The binder covered a patch on an antitoxin Xre/MbcA/ParS-like toxin-binding domain-containing protein from Sphingomonas, where a loop bearing proline, methionine and glycines lay beside helices with both nonpolar and charged side chains. The binder was an antibody Fv, numbered here sequentially along each chain. All structures and binding changes were computed by a structure prediction model, and none was measured.

Target sequence: MRARLLVGAQLVGWTGWHVRGNRRPVMSIEARRAVTTPAVRVFRGISKAWRLDVREEVRLLGLPRPVWSEIARGSPQALTTEALRRIAFLAGVFEAINTLFPPERADAWMRAPNAAPMFGGRSALDLMVETGPPGVRAVRLYLQGELYG

Starting design: VH: EVQLQESGPSLVKPSQTLSLTCSVTGDSITSRWWSWIRKFPGNKLEYMGYISSDGSTYYHPSLKSRISITRDTSKNQHYLQLSSVTTEDTATYYCANTGGDYWGEGTLVTVSA VL: DIVLTQSPATLSVTPGDSVSLSCRASQSVLLVLHWYQQKSHESPRLLIKYASYRVSGIPSRFSGSGSGTDFTLSINSVETEDFGMYFCQQSQELPLTFGGGTKLEIK

In silico complex, binder last:
């Protein structure tokens, strides 16, 4: 089960959200619809693994709660380009932490207070919920440093 | 909501120990990390050190032989001591949470004979 | 120690101008670069965290960008209350360090 989630996370993270510099590609509604179903599946798996509540989910996605509720229920509505980008970033974090630790430790790490200077005693999840994409990217880069440093 | 206030002497003689108190209201000092920062004449900021939520400390290497940061959880206060001061320690001293969201008003400390 | 070099040292502008302040790190700080404002006789005020996250309550005319060693704070349409000192600060590694500051002053 987690192995299938990790494959899905890698695929979502690869779906073209890597953009050199600060520019992002403009996605048509057709392109967003094509990736929405797998992106939602991946995010719900991550949410289950990290035991996110709905408040954390909508803050991480940058979506209004009613909009997320409809999509999570299976509405054919496409995710916004921003929400898709945020899921890709979260998938990157999920992949990185699961490379470093077995599943139980990976999930626990996300909520544990962290003494590294960039966290200052906050957990990675608290930082990501507060700051959105900048914080999620910072956490991913931190984890990549632990993998390769 | 979280508020910090520095207190202590504004004038200290060379070779003495500078002692400052940071009083925190609106949060427990054990729930955050707390820092001391000073601003020299000429607008240079120096990060002096911090005390973590579990009481562990970090000190800037250039100050390590002279600095102590401590706390009293029952008073919700943390403290800076800087020994063997010289005129080069004249600065405005701030306490803040380490993340930088909340700062005290700052207190000017002059080191002069 | 990571040295943060801010430029220009002083920037003289008229209200309504748009400006960019530079911070360059002596080695990569990834995204762990923050921006503060300090007005005369006030405490520093956090504006931007992690290169580009604008702190709650900070006007939208402030924005941050950059990664690695090169960072920019942008102020779109400077207002009279924006004059003062601006500092960058890194928390990628110890010791935590500040830049030397940029003074934004009225022309």
């Amino acid at each position: 089960m987690r192995a299938r989630l990790l494959v899905g996370a890698q695929l979502v993270g690869w779906t073209g959200w890597h953009v050199r510099g600060n520019r992002r590609p403009v996605m048509s509604i057709e392109a967003r619809r094509a990736v929405t179903t797998p992106a939602v599946r991946v995010f719900r798996g991550i949410s289950k693994a990290w035991r996110l509540d709905v408040r954390e989910e909508v803050r991480l996605l940058g979506l209004p709660r009613p909009v997320w509720s409809e999509i999570a229920r299976g509405s054919p509505q496409a995710l916004t380009t921003e929400a898709l980008r945020r899921i890709a970033f979260l998938a990157g974090v999920f992949e990185a932490i699961n490379t470093l630790f077995p599943p139980e430790r990976a999930d626990a790490w996300m909520r544990a207070p962290n003494a590294a200077p960039m966290f200052g005693g906050r957990s990675a999840l608290d930082l990501m919920v507060e700051t959105g994409p900048p914080g999620v990217r910072a956490v991913r880069l931190y984890l990549q440093g632990e993998l390769y440093g | 909501e979280v508020q910090l206030q520095e207190s202590g002497p504004s004038l200290v003689k060379p070779s003495q120990t500078l002692s400052l108190t940071c009083s925190v209201t609106g949060d427990s000092i054990t729930s955050r990390w707390w820092s001391w920062i000073r601003k020299f004449p000429g607008n240079k900021l120096e990060y002096m050190g911090y005390i973590s939520s579990d009481g562990s400390t970090y000190y800037h290497p250039s100050l390590k032989s002279r600095i102590s940061i401590t706390r009293d959880t029952s008073k919700n206060q943390h403290y800076l001591q800087l020994s063997s001061v010289t005129t080069e320690d004249t600065a405005t001293y701030y306490c803040a949470n380490t993340g930088g969201d909340y700062w005290g008003e700052g207190t000017l400390v002059t080191v002069s004979a | 120690d990571i040295v943060l070099t801010q430029s220009p040292a002083t920037l003289s502008v008229t209200p309504g101008d748009s400006v960019s302040l530079s911070c360059r790190a002596s080695q990569s700080v990834l995204l762990v670069l923050h921006w503060y404002q300090q007005k005369s006789h006030e405490s520093p005020r956090l504006l931007i965290k992690y290169a580009s996250y604008r702190v709650s309550g900070i006007p939208s005319r402030f924005s941050g960008s950059g990664s690695g060693t090169d960072f920019t704070l942008s102020i779109n349409s400077v207002e009279t209350e924006d004059f003062g000192m601006y500092f960058c600060q890194q928390s990628q590694e110890l010791p935590l360090t500040f830049g030397g500051g940029t003074k934004l002053e009225i022309k």

Each step mutated the incumbent, the best design up to that point, beginning with the starting design.

## Step 1: Light-chain 50, 91 and 94

Light-chain Tyr50Trp/Ser91Asp/Leu94Lys altered residues that met the target's loop. Tyr50 had hydrogen-bonded to target Arg122 and the Met118 backbone while touching Met118, Leu127, Thr131 and Pro134. Ser91 had shared a backbone hydrogen bond with target Met118, and Leu94 had rested on Pro117. Versus the incumbent, the variant was predicted to bind far worse. It had no reliable pose, perhaps because new charges suited this nonpolar loop poorly.

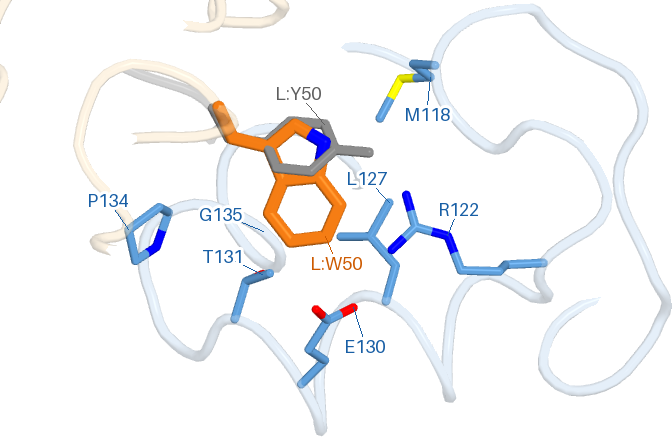
Light-chain Tyr50Trp is overlaid on the incumbent's pose near target Met118, Arg122 and Leu127, with the old side chain gray, the new orange and target residues blue. Each close-up shows one of several predicted models, with close polar atoms joined by dashes; the text counts only contacts that most of the models share.

## Step 2: Light-chain 30 and 31

Light-chain Leu30Pro/Leu31Lys replaced neighbouring leucines; both had touched target Leu141, and Leu31 also Arg137 and Ala138. With the incumbent as baseline, predicted affinity fell sharply. The binder could not be placed confidently. Proline may have distorted CDR-L1, or lysine may have been repelled by target Arg137.

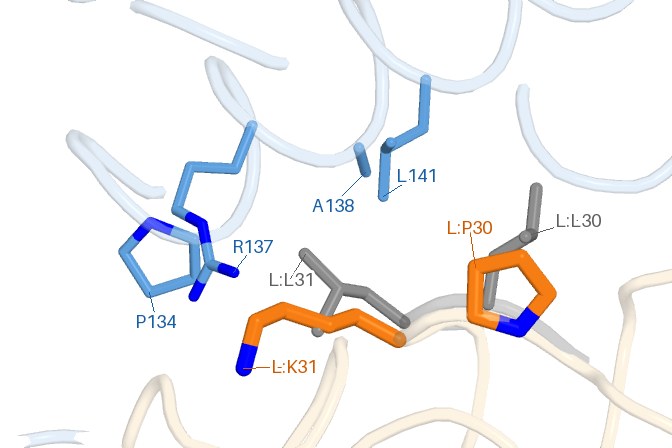
Light-chain Leu30Pro/Leu31Lys is overlaid on the incumbent's pose near target Arg137, Ala138 and Leu141.

## Step 3: Both chains

Heavy-chain Trp33Phe accompanied light-chain Leu31Arg/Arg54Ser. Trp33 had covered target Ala115, Gly120 and Gly121, Leu31 had met the target's helix, and Arg54 had no steady contact. The variant was expected to lose much affinity, and its pose was uncertain. A smaller ring may have covered the glycines less well, and arginine at 31 again risked repulsion.

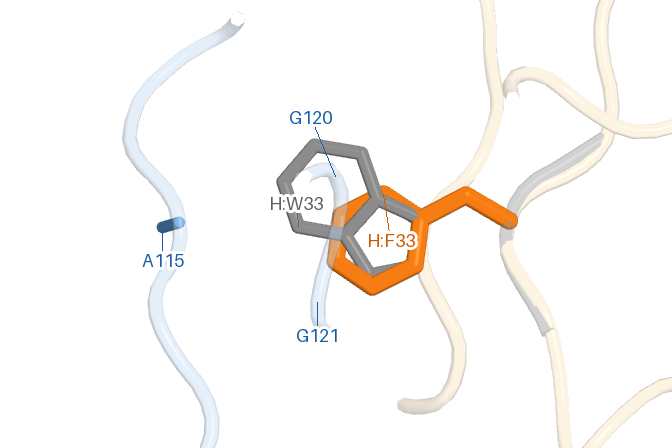
Heavy-chain Trp33Phe is overlaid on the incumbent's pose near target Ala115, Gly120 and Gly121.

## Step 4: Light-chain 31, 50 and 96

Light-chain Leu31Val/Tyr50Ala/Leu96Trp shortened side chains flanking target Ala138 and Pro134 and enlarged one that had grazed Pro117. Modelled binding was severely impaired. No dependable complex emerged, plausibly because the shorter residues left nonpolar surface uncovered.

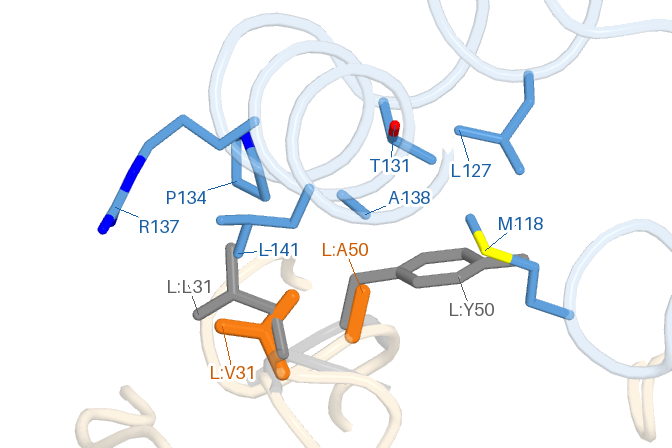
Light-chain Leu31Val/Tyr50Ala is overlaid on the incumbent's pose near target Leu127, Pro134 and Leu141.

## Step 5: Light-chain 30, 91 and 94

Light-chain Leu30Arg/Ser91Asp/Leu94Val changed the partners of target Leu141, Met118 and Pro117, respectively. In the prediction, it appeared to compromise binding greatly, and the pose was unresolved. Aspartate at 91, shared with step 1, was a suspect, since burying a charge beside methionine would be costly.

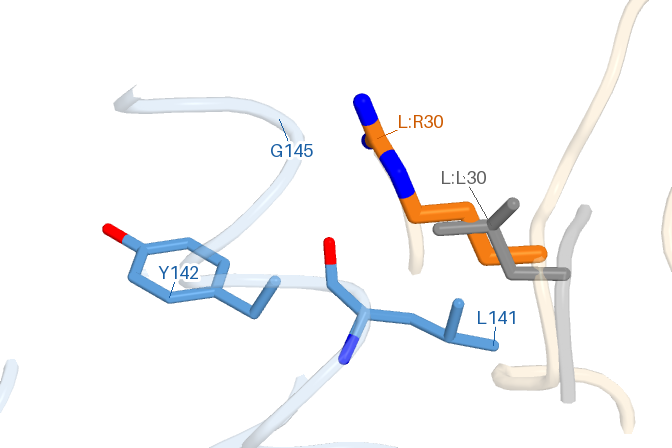
Light-chain Leu30Arg is shown near target Leu141, Tyr142 and Gly145.

## Step 6: Light-chain 49 and 53

In light-chain Lys49Asp/Tyr53Lys, the old lysine had formed a salt bridge with target Glu130, near the like-charged Arg122. The tyrosine had hydrogen-bonded to the target's Glu130 backbone and lain against Glu130, Thr131 and Pro134. So mutated, the binder was predicted to bind far less strongly. It lacked a credible pose, possibly because aspartate repelled Glu130 and the aromatic cover was gone.

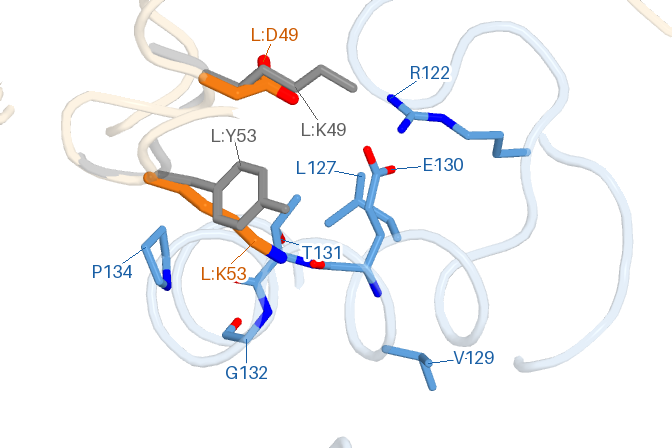
Light-chain Lys49Asp/Tyr53Lys is overlaid on the incumbent's pose near target Arg122, Glu130 and Thr131.

## Step 7: Light-chain 30, 50 and 52

Light-chain Leu30Asn/Tyr50Ile/Ser52Glu replaced the leucine on target Leu141, the tyrosine reaching from Met118 to Pro134, and a serine that had brushed Pro134. Versus the incumbent, it was predicted to bind better, and all three mutations were carried forward.

Asn30 still touched target Leu141. Ile50 gave up the tyrosine's hydrogen bonds but kept target Leu127 and Pro134, and Glu52 also settled against that proline. Light-chain Tyr53 lost target Pro134, while Lys49 gained Thr131. A compact nonpolar residue at 50, with an acid near target Arg137, may have fitted better, although no mutation was isolated.

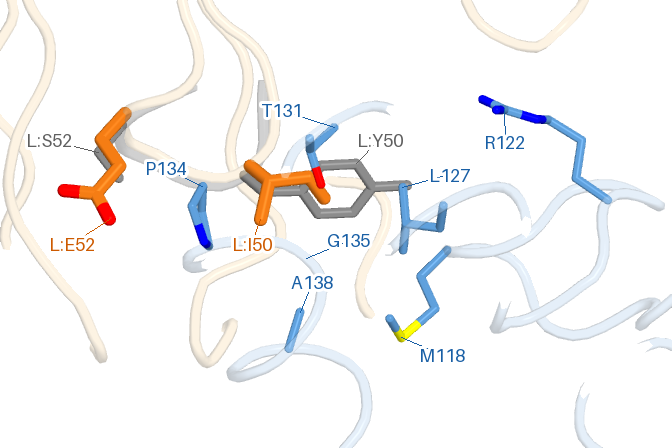
Light-chain Tyr50Ile/Ser52Glu is shown near target Leu127, Thr131 and Pro134.

## Step 8: Light-chain 30, 53 and 96

Light-chain Asn30Glu/Tyr53Arg/Leu96Ile altered contacts with target Leu141, with Glu130 and Thr131, and marginally with Pro117. Against the new baseline, computed affinity dropped steeply. No trustworthy pose was found; arginine, though complementary to target Glu130 in charge, may have been a poor substitute for the ring.

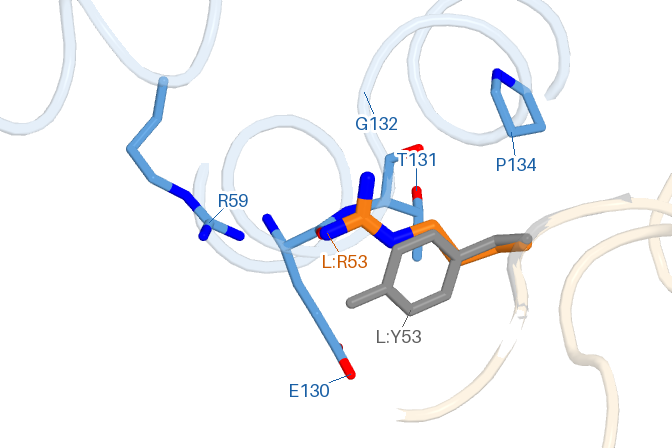
Light-chain Tyr53Arg is overlaid on the incumbent's pose near target Arg59, Glu130 and Thr131.

## Step 9: Light-chain 50 and 53

Light-chain Ile50Asp/Tyr53Arg put charges where isoleucine had met target Leu127 and Pro134, and tyrosine Glu130 and Thr131. The variant was expected to lose considerable affinity. Its placement was uncertain, and the cost of stripping water from aspartate on a nonpolar patch offered a likely reason.

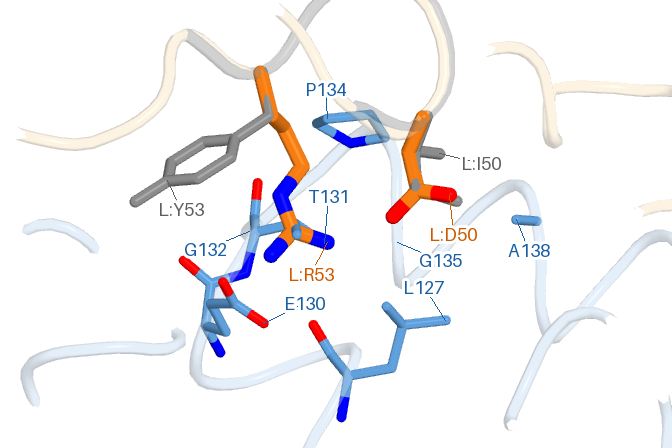
Light-chain Ile50Asp/Tyr53Arg is overlaid on the incumbent's pose near target Leu127, Glu130 and Pro134.

## Step 10: Light-chain 31 and 52

Light-chain Leu31Met/Glu52Pro changed the residues lying against target Arg137, Ala138 and Leu141, and against Pro134. Predicted binding was badly impaired, with no settled pose. Methionine preserved nonpolar character, so its different shape, the lost acid or proline's backbone constraint may have mattered.

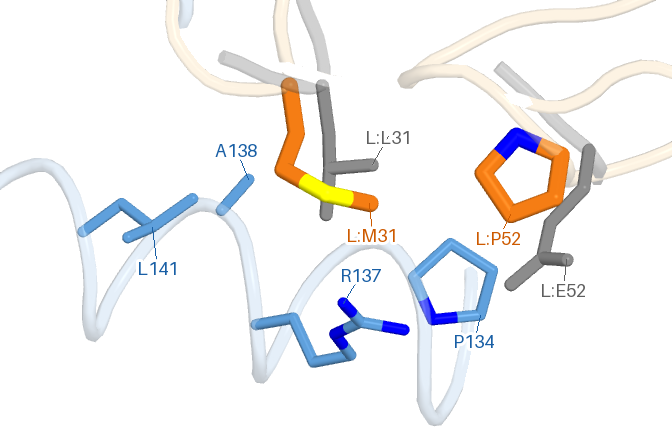
Light-chain Leu31Met/Glu52Pro is shown near target Pro134, Arg137 and Leu141.

## Step 11: Light-chain 30, 31 and 50

Light-chain Asn30Gln/Leu31Asp/Ile50Val altered both partners of target Leu141 and trimmed the residue on Leu127 and Pro134. It appeared to compromise modelled binding heavily. The complex was poorly defined, suggesting that any attraction between Asp31 and target Arg137 did not offset lost nonpolar contact.

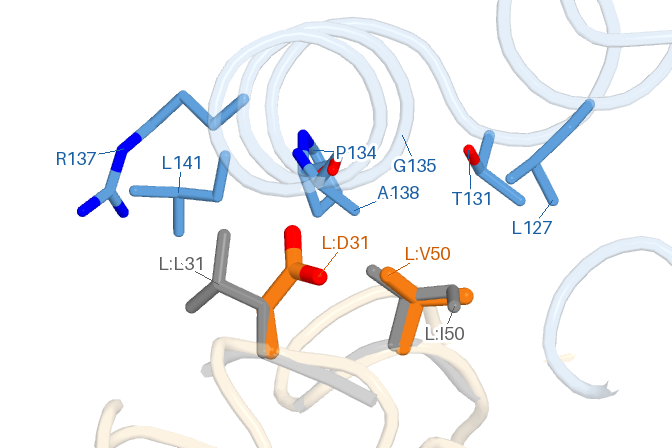
Light-chain Leu31Asp/Ile50Val is overlaid on the incumbent's pose near target Leu127, Arg137 and Leu141.

## Step 12: Light-chain 50, 52 and 94

Light-chain Ile50Tyr/Glu52Ser/Leu94Trp restored the starting residues beside target Pro134 and enlarged the one on Pro117. With these mutations, the binder was expected to bind much less strongly, and no reliable pose remained. Because Tyr50 and Ser52 had supported a pose at the start, crowding by tryptophan was a plausible contributor.

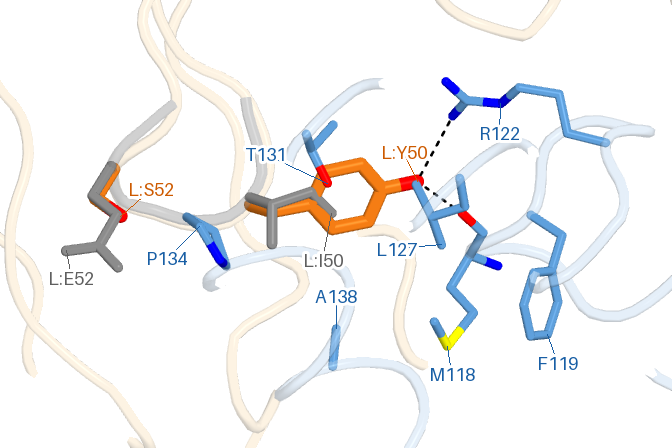
Light-chain Ile50Tyr/Glu52Ser is shown near target Met118, Leu127 and Pro134.

## Step 13: Light-chain 31 and 50

Light-chain Leu31Glu/Ile50Gln introduced polar groups at the contacts with target Ala138 and Leu141, and with Leu127 and Pro134. Versus the incumbent, it was predicted to bind far worse. The model could not position it with confidence, consistent with a need for nonpolar cover there.

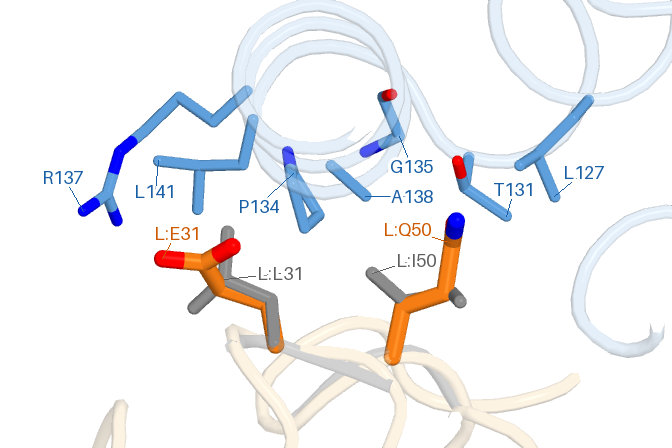
Light-chain Leu31Glu/Ile50Gln is overlaid on the incumbent's pose near target Leu127, Pro134 and Leu141.

## Step 14: Light-chain 31 and 53

Light-chain Leu31Val/Tyr53Leu shortened the residue on target Arg137, Ala138 and Leu141 and removed the ring over Glu130 and Thr131. Relative to the incumbent, predicted affinity was greatly lowered. The pose was doubtful although both replacements were hydrophobic, so reach and shape probably counted too.

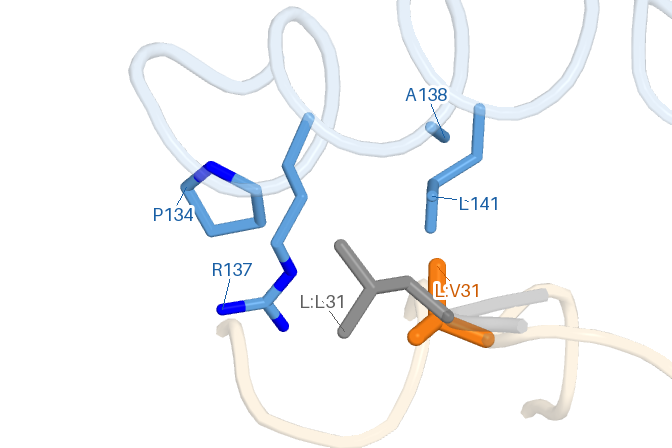
Light-chain Leu31Val is shown near target Arg137, Ala138 and Leu141.

## Step 15: Light-chain 30, 31 and 50

Light-chain Asn30Asp/Leu31Ile/Ile50Leu placed an acid beside target Leu141 and exchanged isomers at the Ala138 and Leu127 contacts. The variant was expected to lose much of its affinity. Without a dependable pose, altered branching could not be distinguished from the new charge as the cause.

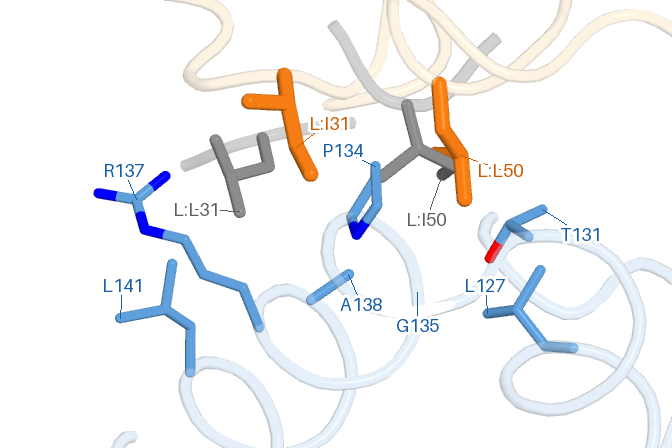
Light-chain Leu31Ile/Ile50Leu is shown near target Leu127, Pro134 and Leu141.

## Step 16: Both chains

Heavy-chain Thr98Asn changed a residue with no steady contact, and light-chain Asn30Arg one that had touched target Leu141. Predicted binding was improved, and both mutations were carried forward.

Arg30 lay against target Leu141 and hydrogen-bonded to its backbone, Asn98 grazed Gly120, and light-chain Lys49 lost its Thr131 contact. Arginine's long stem and polar tip may have let it cover the leucine while reaching the backbone, though Asn98 could have shared the credit. The result also suggested that Arg30 alone had not caused the loss in step 5.

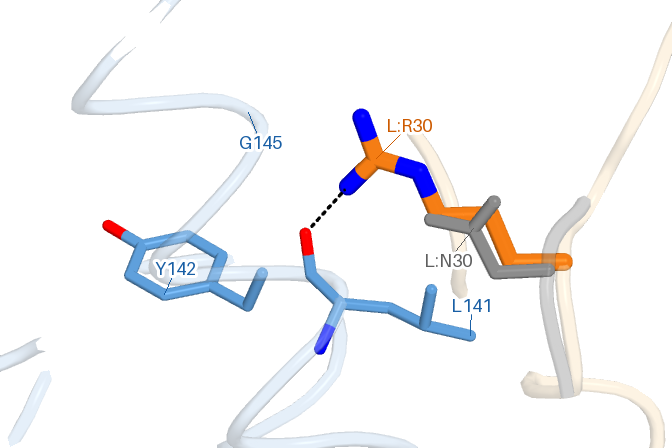
Light-chain Asn30Arg is shown near target Leu141, Tyr142 and Gly145.

## Step 17: Light-chain 30, 53 and 94

Light-chain Arg30Leu/Tyr53Asn/Leu94Phe replaced residues hydrogen-bonded to the backbones of target Leu141 and Glu130, along with the leucine on Pro117. In the model, it appeared to compromise binding severely.

Leu30 still touched target Leu141, Phe94 kept Pro117, and Asn53 retained only Thr131. Both hydrogen bonds had gone, which probably outweighed a new one from heavy-chain Asn98 to the target's Gly120 backbone and the return of light-chain Lys49 to Thr131.

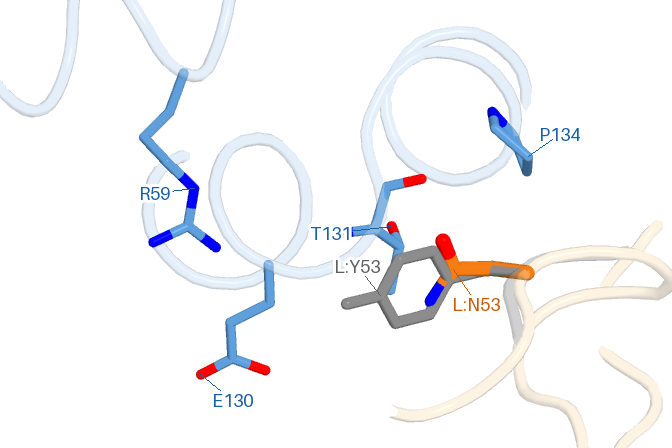
Light-chain Tyr53Asn is shown near target Arg59, Glu130 and Thr131.

## The design and its target

The best design came from step 16, carrying heavy-chain Thr98Asn and light-chain Leu30Arg/Tyr50Ile/Ser52Glu. It was predicted to bind far better than the start, through a confidently modelled interface.

Final design: VH: EVQLQESGPSLVKPSQTLSLTCSVTGDSITSRWWSWIRKFPGNKLEYMGYISSDGSTYYHPSLKSRISITRDTSKNQHYLQLSSVTTEDTATYYCANNGGDYWGEGTLVTVSA VL: DIVLTQSPATLSVTPGDSVSLSCRASQSVRLVLHWYQQKSHESPRLLIKIAEYRVSGIPSRFSGSGSGTDFTLSINSVETEDFGMYFCQQSQELPLTFGGGTKLEIK

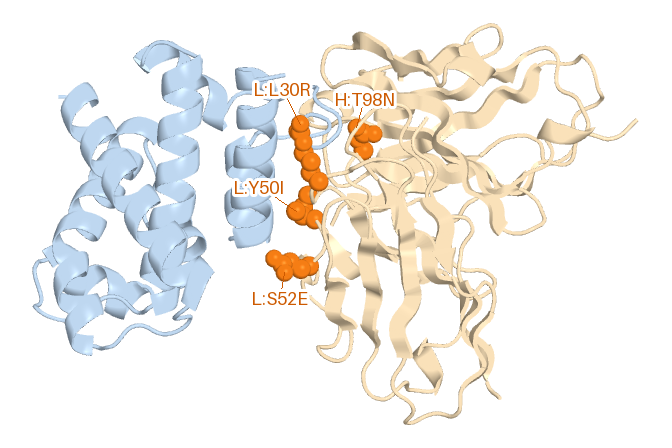
The final complex is shown with the target pale blue, the binder pale orange and side chains differing from the start as orange spheres.

The predictions favored a nonpolar light-chain core on the target's helices: Leu31 against Arg137, Ala138 and Leu141, and Ile50 against Leu127 and Pro134. Around it, light-chain Lys49 and Glu52 formed salt bridges with target Glu130 and Arg137, respectively, while Arg30 and Tyr53 combined side-chain packing with hydrogen bonds to the target's backbone. The target's loop was held by heavy-chain Trp33 over Ala115, Gly120 and Gly121, by light-chain Val32 and the Ser91 backbone at Met118, and by light-chain Leu94 at Pro117.

The predictions disfavored charges at light-chain 31, 50 and 91 and prolines at 30 and 52. Every variant that replaced light-chain Leu31, Tyr53 or Leu94 fared far worse, even with similar side chains. Since mutations always came in groups, these preferences remained inferences.